Engineer: Which surface of the target does this nanobody cover? The target is a bacterial carrier domain-containing protein.

Target sequence: MPILHDMDAILREELGRRNCFPEHIQPEDQLTSLGFDSSSVLRVISVMEEHYELDYEKMTDGLWTVADLLRLISSK

Starting nanobody: QVQLQESGGGLVQPGGSLRLSCAASGSILRIKSWGWYRQDPGKGRELVALILSVGLAGYAGSVKGRFTISRDNAKNTVYLEMSSLKPEDTAVYYCNARARLYDGRTGSFWGQGTQVTVSS

Computed backbone of the complex, before any changes:
Amino acid sequence: MPILHDMDAILREELGRRNCFPEHIQPEDQLTSLGFDSSSVLRVISVMEEHYELDYEKMTDGLWTVADLLRLISSK
Amino acid sequence: QVQLQESGGGLVQPGGSLRLSCAASGSILRIKSWGWYRQDPGKGRELVALILSVGLAGYAGSVKGRFTISRDNAKNTVYLEMSSLKPEDTAVYYCNARARLYDGRTGSFWGQGTQVTVSS
């Protein structure tokens, strides 16, 4: 999926070259299991804001997984 | 062309407070997010605080509870209120803005930095 590839690139860039980063990011992967904390998730979102329009109403369920980040990206 | 100008740095005693400001000017359509970073000589810049377009803020663990980031969209300005300052907060502080320009491009922009020194 093209949008998952874009997300994979953003996530890898924010964490750098860490040994525990999986070969393929899956939508169900938990952000904390990938090595993200609250501040690094916000940094990811700030990069997403640069490239996409985001729907912040969809943050009401929390941001736990890669799929949660993908859900923020507006279709328009 | 975008310019970011930090101000408010200086010398302060441990336990003291400072307020940093950063104003953006140039061909900016809108600022999406702001960040404050800091850097010791010979090290990389580390994130201190970040605030999104929606107003959601996040902080490095070492400053949480002591620093507060805020933004004034009408003035294209970000602030960092720093309290309970410690010698380990000594660094050059840089503001960062992610913005959309009038020509439609988006980018990440940095100020030149302001020195904060916490010492007796």

Analyst: It covers a mostly helical face, with hydrophobic Leu42, Ile45 and Tyr56 near acidic Glu49, Glu50 and Glu53. The binder's CDR2 lies over the hydrophobic part, while CDR1 and CDR3 supply salt bridges. Numbering is sequential along each chain, not an antibody scheme. Every structure and binding outcome here is a prediction from a modeled interface, not a measurement.

Engineer: The first round is V54T, in CDR2, where the binder's Val54 rests against the target's Tyr56. Is the variant worse at binding than the starting baseline?

Analyst: No, it is predicted to be equivalent, so the baseline stays. Threonine keeps the Tyr56 contact, probably because its branched shape resembles valine's.

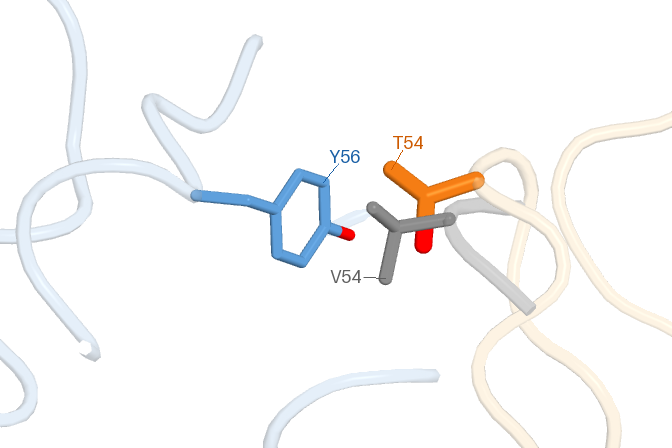
V54T beside the target's Tyr56, with the old side chain gray, the new one orange and target residues blue. In every panel, a dashed line is a polar contact in that particular model; the text goes by what most predictions agree on, which may be fewer bonds.

Engineer: Next, V54A shortens that same side chain, and G107A replaces a CDR3 glycine that grazes the target's Glu50. What happens to affinity?

Analyst: Predicted affinity falls, and no reliable pose emerges. Alanine may cover Tyr56 too poorly, or the loop may need glycine's flexibility. The two mutations cannot be separated.

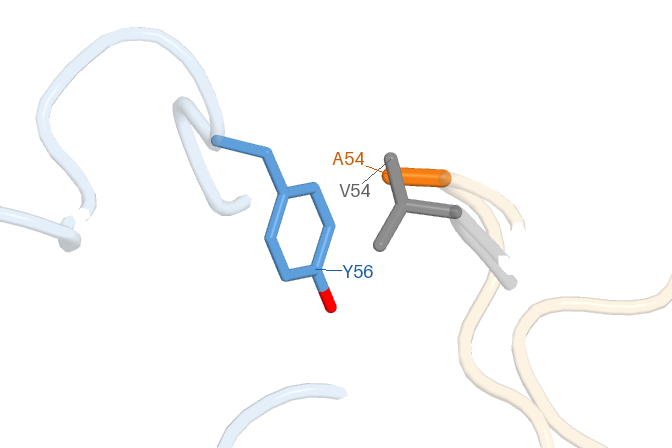
V54A with the target's Tyr56.

Engineer: Now L50I, G58M and G107L. In CDR2, Leu50 lies against the target's Leu42, Arg43 and Ser46, and Gly58 skims Leu42. Gly107 is at the edge of Glu50. Does this variant bind worse?

Analyst: Yes, it is predicted to be worse, with no dependable placement. Large side chains replacing both glycines could crowd the interface, though isoleucine's different branching may also matter.

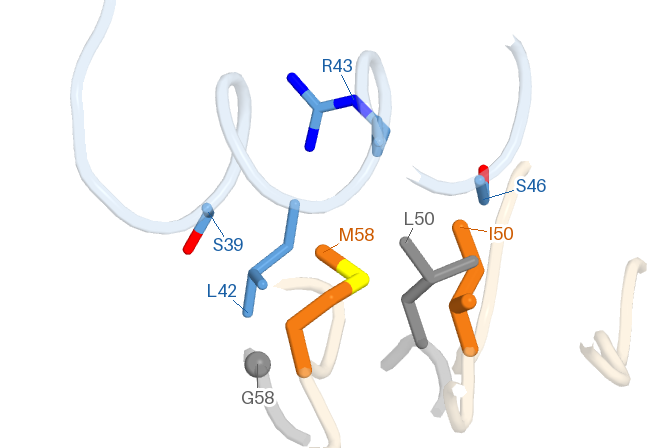
L50I and G58M with the target's Ser39, Leu42, Arg43 and Ser46.

Engineer: Tyr59 in CDR2 hardly reaches the target's Ser39, and Arg100 in CDR3 hardly reaches Glu53. Should I expect Y59F with R100K to boost binding?

Analyst: No, expect little change, and the baseline stands. Phe59 remains peripheral, while Lys100 forms a salt bridge with Glu53. Such a bridge may add little if water competes for both charges.

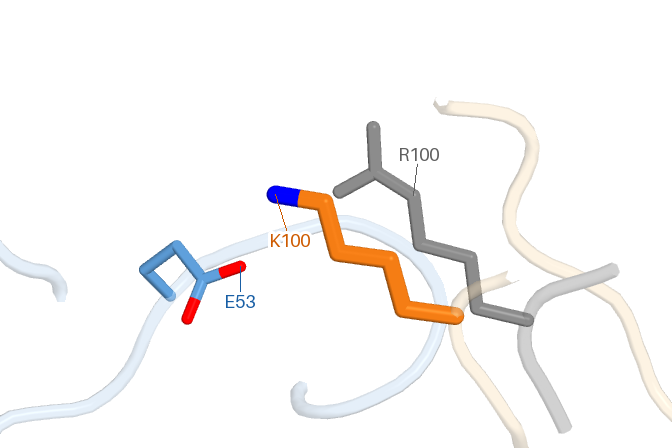
R100K with the target's Glu53.

Engineer: Leu52 in CDR2 sits against the target's Leu42, Ile45, Ser46 and Glu49. Val54 touches Tyr56, and Thr106 in CDR3 hydrogen-bonds to the Glu50 backbone. Predict the consequence of L52F, V54P and T106S for engagement.

Analyst: Probably no change. Phe52 keeps leucine's contacts and adds Tyr56, which Pro54 also touches, but Ser106 has no stable partner. The binder's Ser33 gains a hydrogen bond to Glu49 while Ser53 loses its bonds there. Gains and losses may cancel.

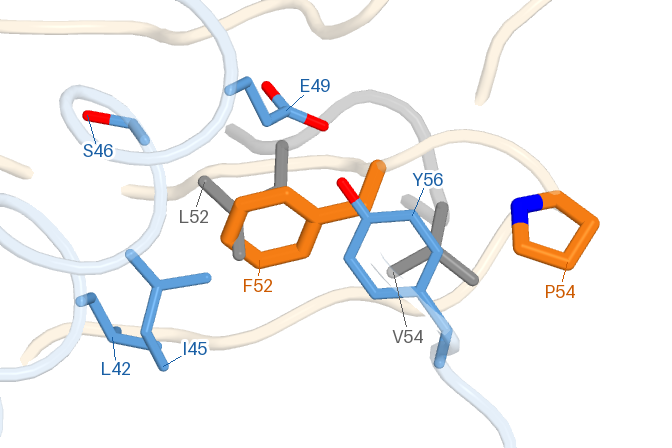
L52F and V54P with the target's Leu42, Ile45, Ser46, Glu49 and Tyr56.

Engineer: Ser33 in CDR1 only brushes the target's Ser46 and Glu49. Leu52 has its usual contacts, and Arg100 is marginal at Glu53. What do S33R, L52F and R100T do to the strength of the complex?

Analyst: Nothing notable in the prediction, although the pose shifts. Arg33 pairs with Glu49 and touches Tyr56, Phe52 moves to Tyr56 and Met59, and Thr100 makes no lasting contact. The binder's Lys32 loses Glu49, so arginine seems to replace an interaction rather than add one.

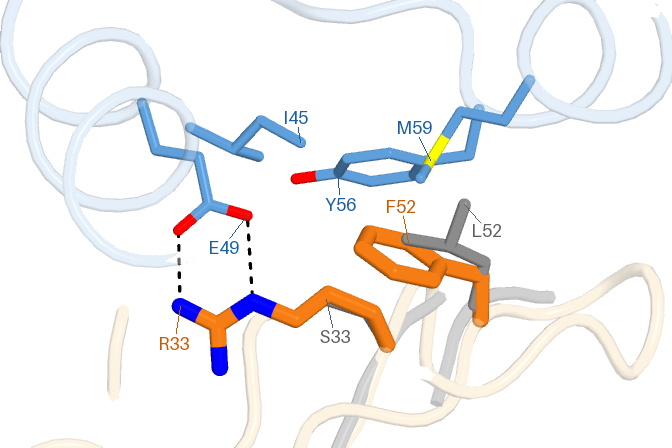
L52F and S33R with the target's Ile45, Glu49, Tyr56 and Met59, the old binder laid onto the new pose.

Engineer: Consider S33Y, L52Y and V54L, at the positions facing the target's Ser46 and Glu49, Leu42 and Ile45, and Tyr56. Is this variant worse than the baseline?

Analyst: Yes, the prediction is worse, and the binder finds no convincing pose. Three enlarged side chains may be too much together, or Tyr52 may put a hydroxyl against hydrophobic surface.

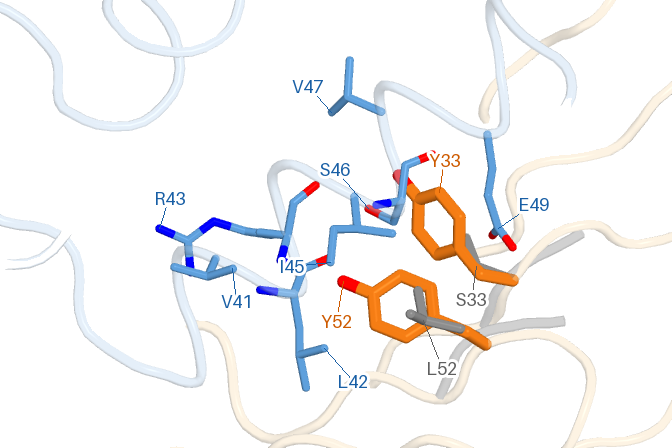
L52Y and S33Y with the target's Val41, Leu42, Arg43, Ile45, Ser46, Val47 and Glu49, the variant laid onto the earlier pose.

Engineer: Leu56 in CDR2 shares the target's Leu42 with Leu52. What happens to affinity with L52F and L56G?

Analyst: It is predicted to fall, leaving the pose uncertain. Phe52 is tolerated in earlier combinations, so I suspect Gly56, which removes a hydrophobic side chain and could loosen the loop.

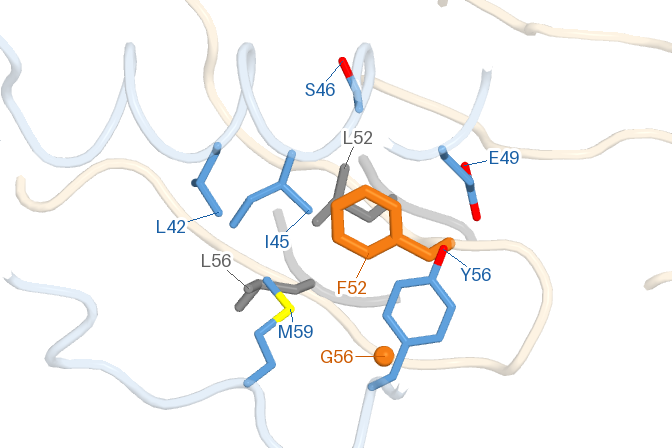
L52F and L56G with the target's Leu42, Ile45, Ser46, Glu49, Tyr56 and Met59.

Engineer: Take V54P alone, replacing the valine against the target's Tyr56. Does it bind worse?

Analyst: No, the two are comparable in the prediction. Proline keeps the Tyr56 contact, though the binder's Leu52 and the Ser53 backbone let go of Glu49. A compact side chain seems sufficient here. The starting design remains the baseline.

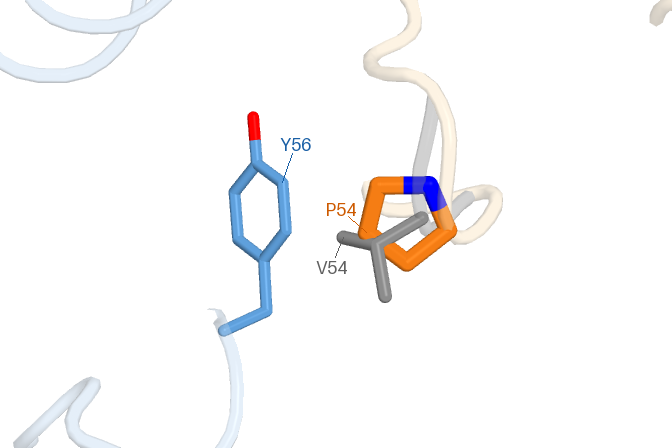
V54P with the target's Tyr56.

Engineer: Ser33 lightly touches the target's Ser46 and Glu49, and Leu50 covers Leu42, Arg43 and Ser46. Should I expect a boost from S33L with L50W?

Analyst: No, expect a decline, with no trustworthy pose. Tryptophan may be too large against this helix, and leucine cannot offer serine's hydrogen bonds. Either could be responsible.

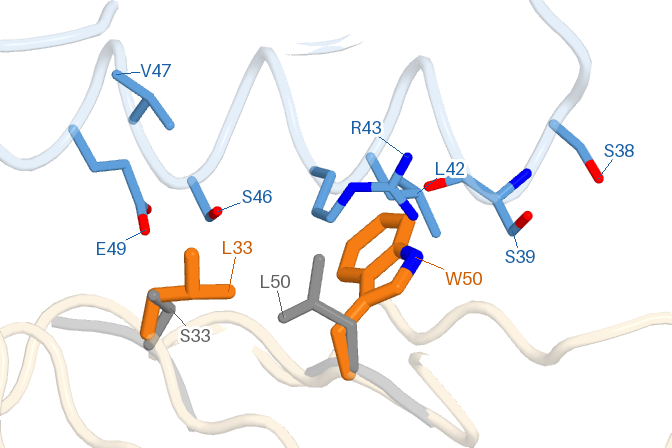
L50W and S33L with the target's Ser38, Ser39, Leu42, Arg43, Ser46, Val47 and Glu49, the variant laid onto the earlier pose.

Engineer: Arg98 in CDR3 leans on the target's Ser46 and Val47 and forms a salt bridge with Glu50. Predict the consequence of R98V.

Analyst: Probably stronger engagement, and this becomes the baseline. Val98 simply rests against Glu50. In CDR1, Ser33 gains hydrogen bonds to Ser46 and Glu49, and Lys32 gains one to the target's Tyr52 backbone, although Leu52 and the Ser53 backbone lose Glu49. Removing the long arginine may let CDR1 settle better, outweighing the lost bridge.

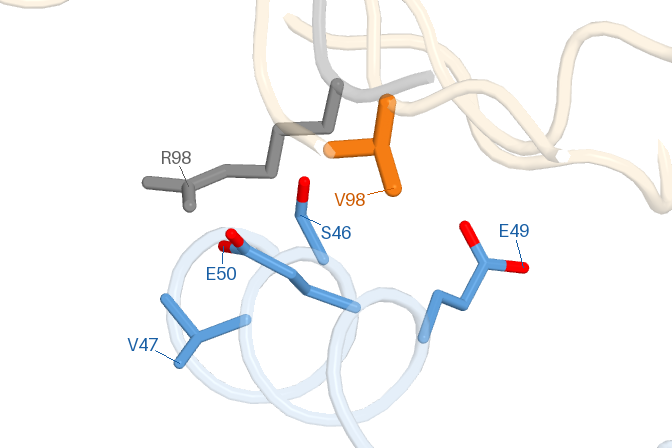
R98V with the target's Ser46, Val47, Glu49 and Glu50.

Engineer: On this baseline, Leu52 touches the target's Ile45 and Ser46, and Thr106 touches Glu50. What do L52F and T106S do to the complex?

Analyst: They are predicted to strengthen it, and both carry forward. Phe52 adds Leu42 and Glu49, while Ser106 stays on Glu50, joined by the binder's Ser108. The ring plausibly fills the hydrophobic patch better, but neither mutation is isolated. The same pair is neutral alongside Arg98 and Pro54, so context seems to matter.

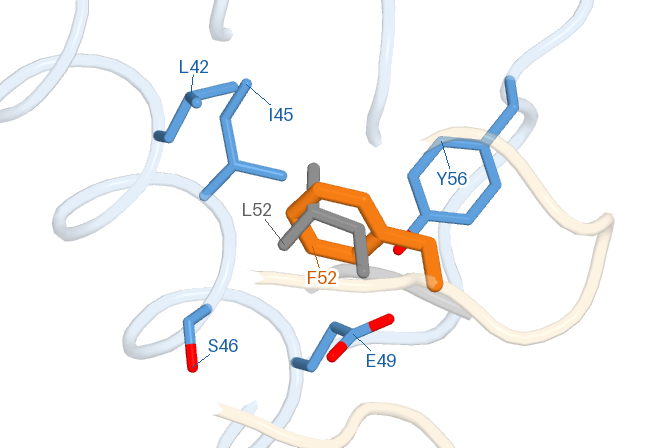
L52F with the target's Leu42, Ile45, Ser46, Glu49 and Tyr56.

Engineer: Ser108 in CDR3 now lies against the target's Glu50. Is the S108K variant worse than the baseline?

Analyst: Yes, it is predicted to be worse, and is set aside. Lys108 gains a salt bridge with Glu50 and a hydrogen bond to Ser46, while the binder's Leu50 loses Ser46. These contacts do not readily explain the decline.

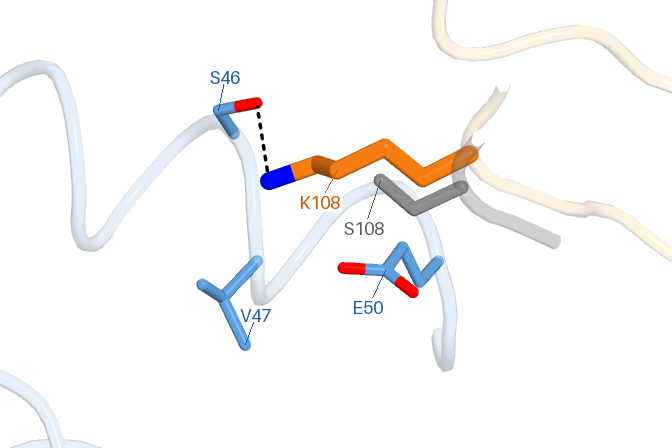
S108K with the target's Ser46, Val47 and Glu50.

Engineer: The binder's Leu56 now contacts the target's Met59. What happens to affinity with L56I?

Analyst: Predicted affinity holds steady, so leucine stays. Isoleucine keeps the Met59 contact, suggesting that hydrophobic bulk matters more here than exact branching.

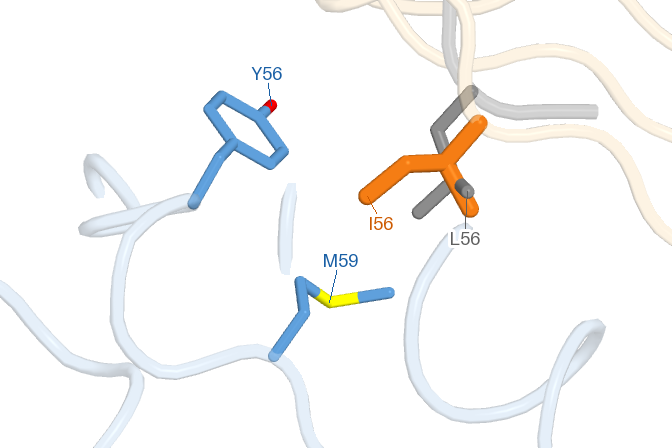
L56I with the target's Tyr56 and Met59.

Engineer: Now W34M, S53Q and S108K. Trp34 in CDR1 and Ser53 in CDR2 have no persistent target contact, and Ser108 touches Glu50. Is this combination worse at binding?

Analyst: No, it is predicted to be better, and all three enter the baseline. Met34 stays off the target, Gln53 grazes Tyr56 and Glu57, and Lys108 again bonds to Ser46 and Glu50. The binder's framework Leu47 moves from Ser39 to Leu42 and Arg43, and Leu56 replaces Val54 on Tyr56. Since lysine alone is unfavorable, one or both companions presumably adjust how the loops sit.

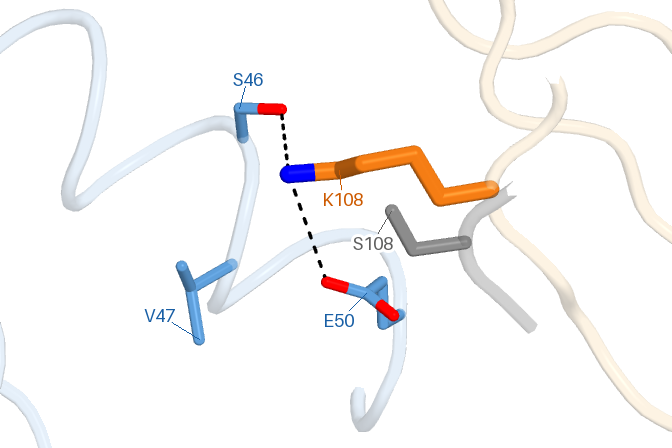
S108K with the target's Ser46, Val47 and Glu50.

Engineer: Phe52 now spans the target's Leu42, Ile45, Glu49, Tyr56 and Met59. Ser106 touches Glu50, and Lys108 engages Ser46 and Glu50. Should I expect a boost from the reversions F52L, S106T and K108S?

Analyst: No, expect a decline, so the baseline holds. Leu52 misses Glu49 and Met59, Thr106 stays on Glu50, and Ser108 offers Glu50 a hydrogen bond in place of the salt bridge. Reduced coverage and lost charge pairing could both contribute.

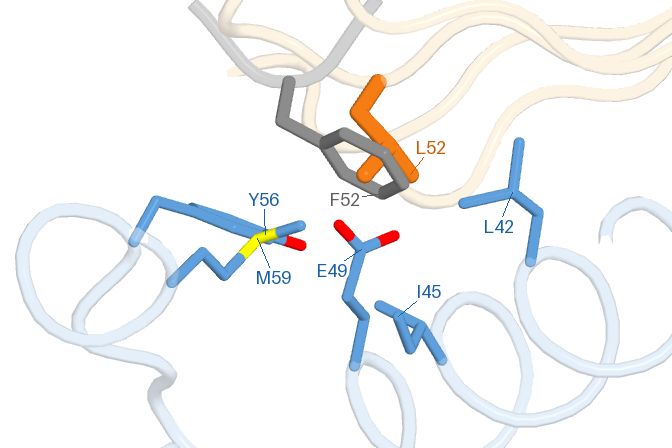
F52L with the target's Leu42, Ile45, Glu49, Tyr56 and Met59.

Engineer: Which design is best overall, and what does this target want?

Analyst: The best carries W34M, L52F, S53Q, R98V, T106S and S108K. It is predicted to bind far better than the start, with moderate confidence in its interface.

Final sequence: QVQLQESGGGLVQPGGSLRLSCAASGSILRIKSMGWYRQDPGKGRELVALIFQVGLAGYAGSVKGRFTISRDNAKNTVYLEMSSLKPEDTAVYYCNAVARLYDGRSGKFWGQGTQVTVSS

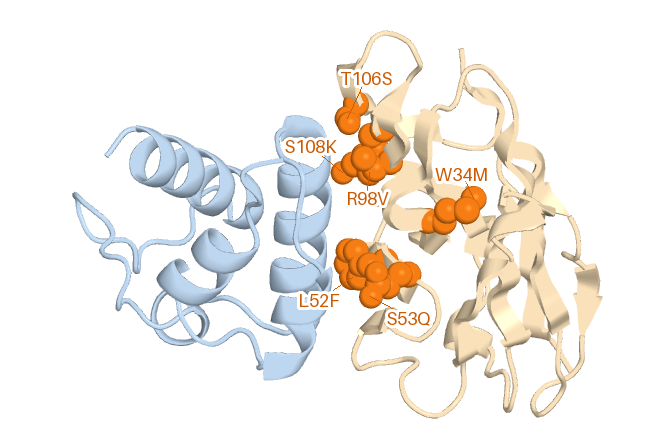
The final complex, target pale blue and binder pale orange, with side chains that differ from the start as orange spheres.

The predictions favor hydrophobic cover for the target's Leu42, Ile45, Tyr56 and Met59: phenylalanine at binder position 52, supported by Leu47, Leu50 and leucine or isoleucine at 56. Along the acidic edge, they favor Arg30, Lys32 and Arg100 pairing with Glu53, and Ser33 hydrogen-bonding to Glu49. Near Glu50, they favor compact Val98 and Ser106, with Lys108 only in the company of Met34 and Gln53.

They disfavor arginine at 98 and, less certainly because those mutations come in groups, glycine at 56, side chains replacing Gly58 or Gly107, and bulky uncharged replacements at 33 and 50. On this surface, an added salt bridge is not enough by itself to improve predicted binding.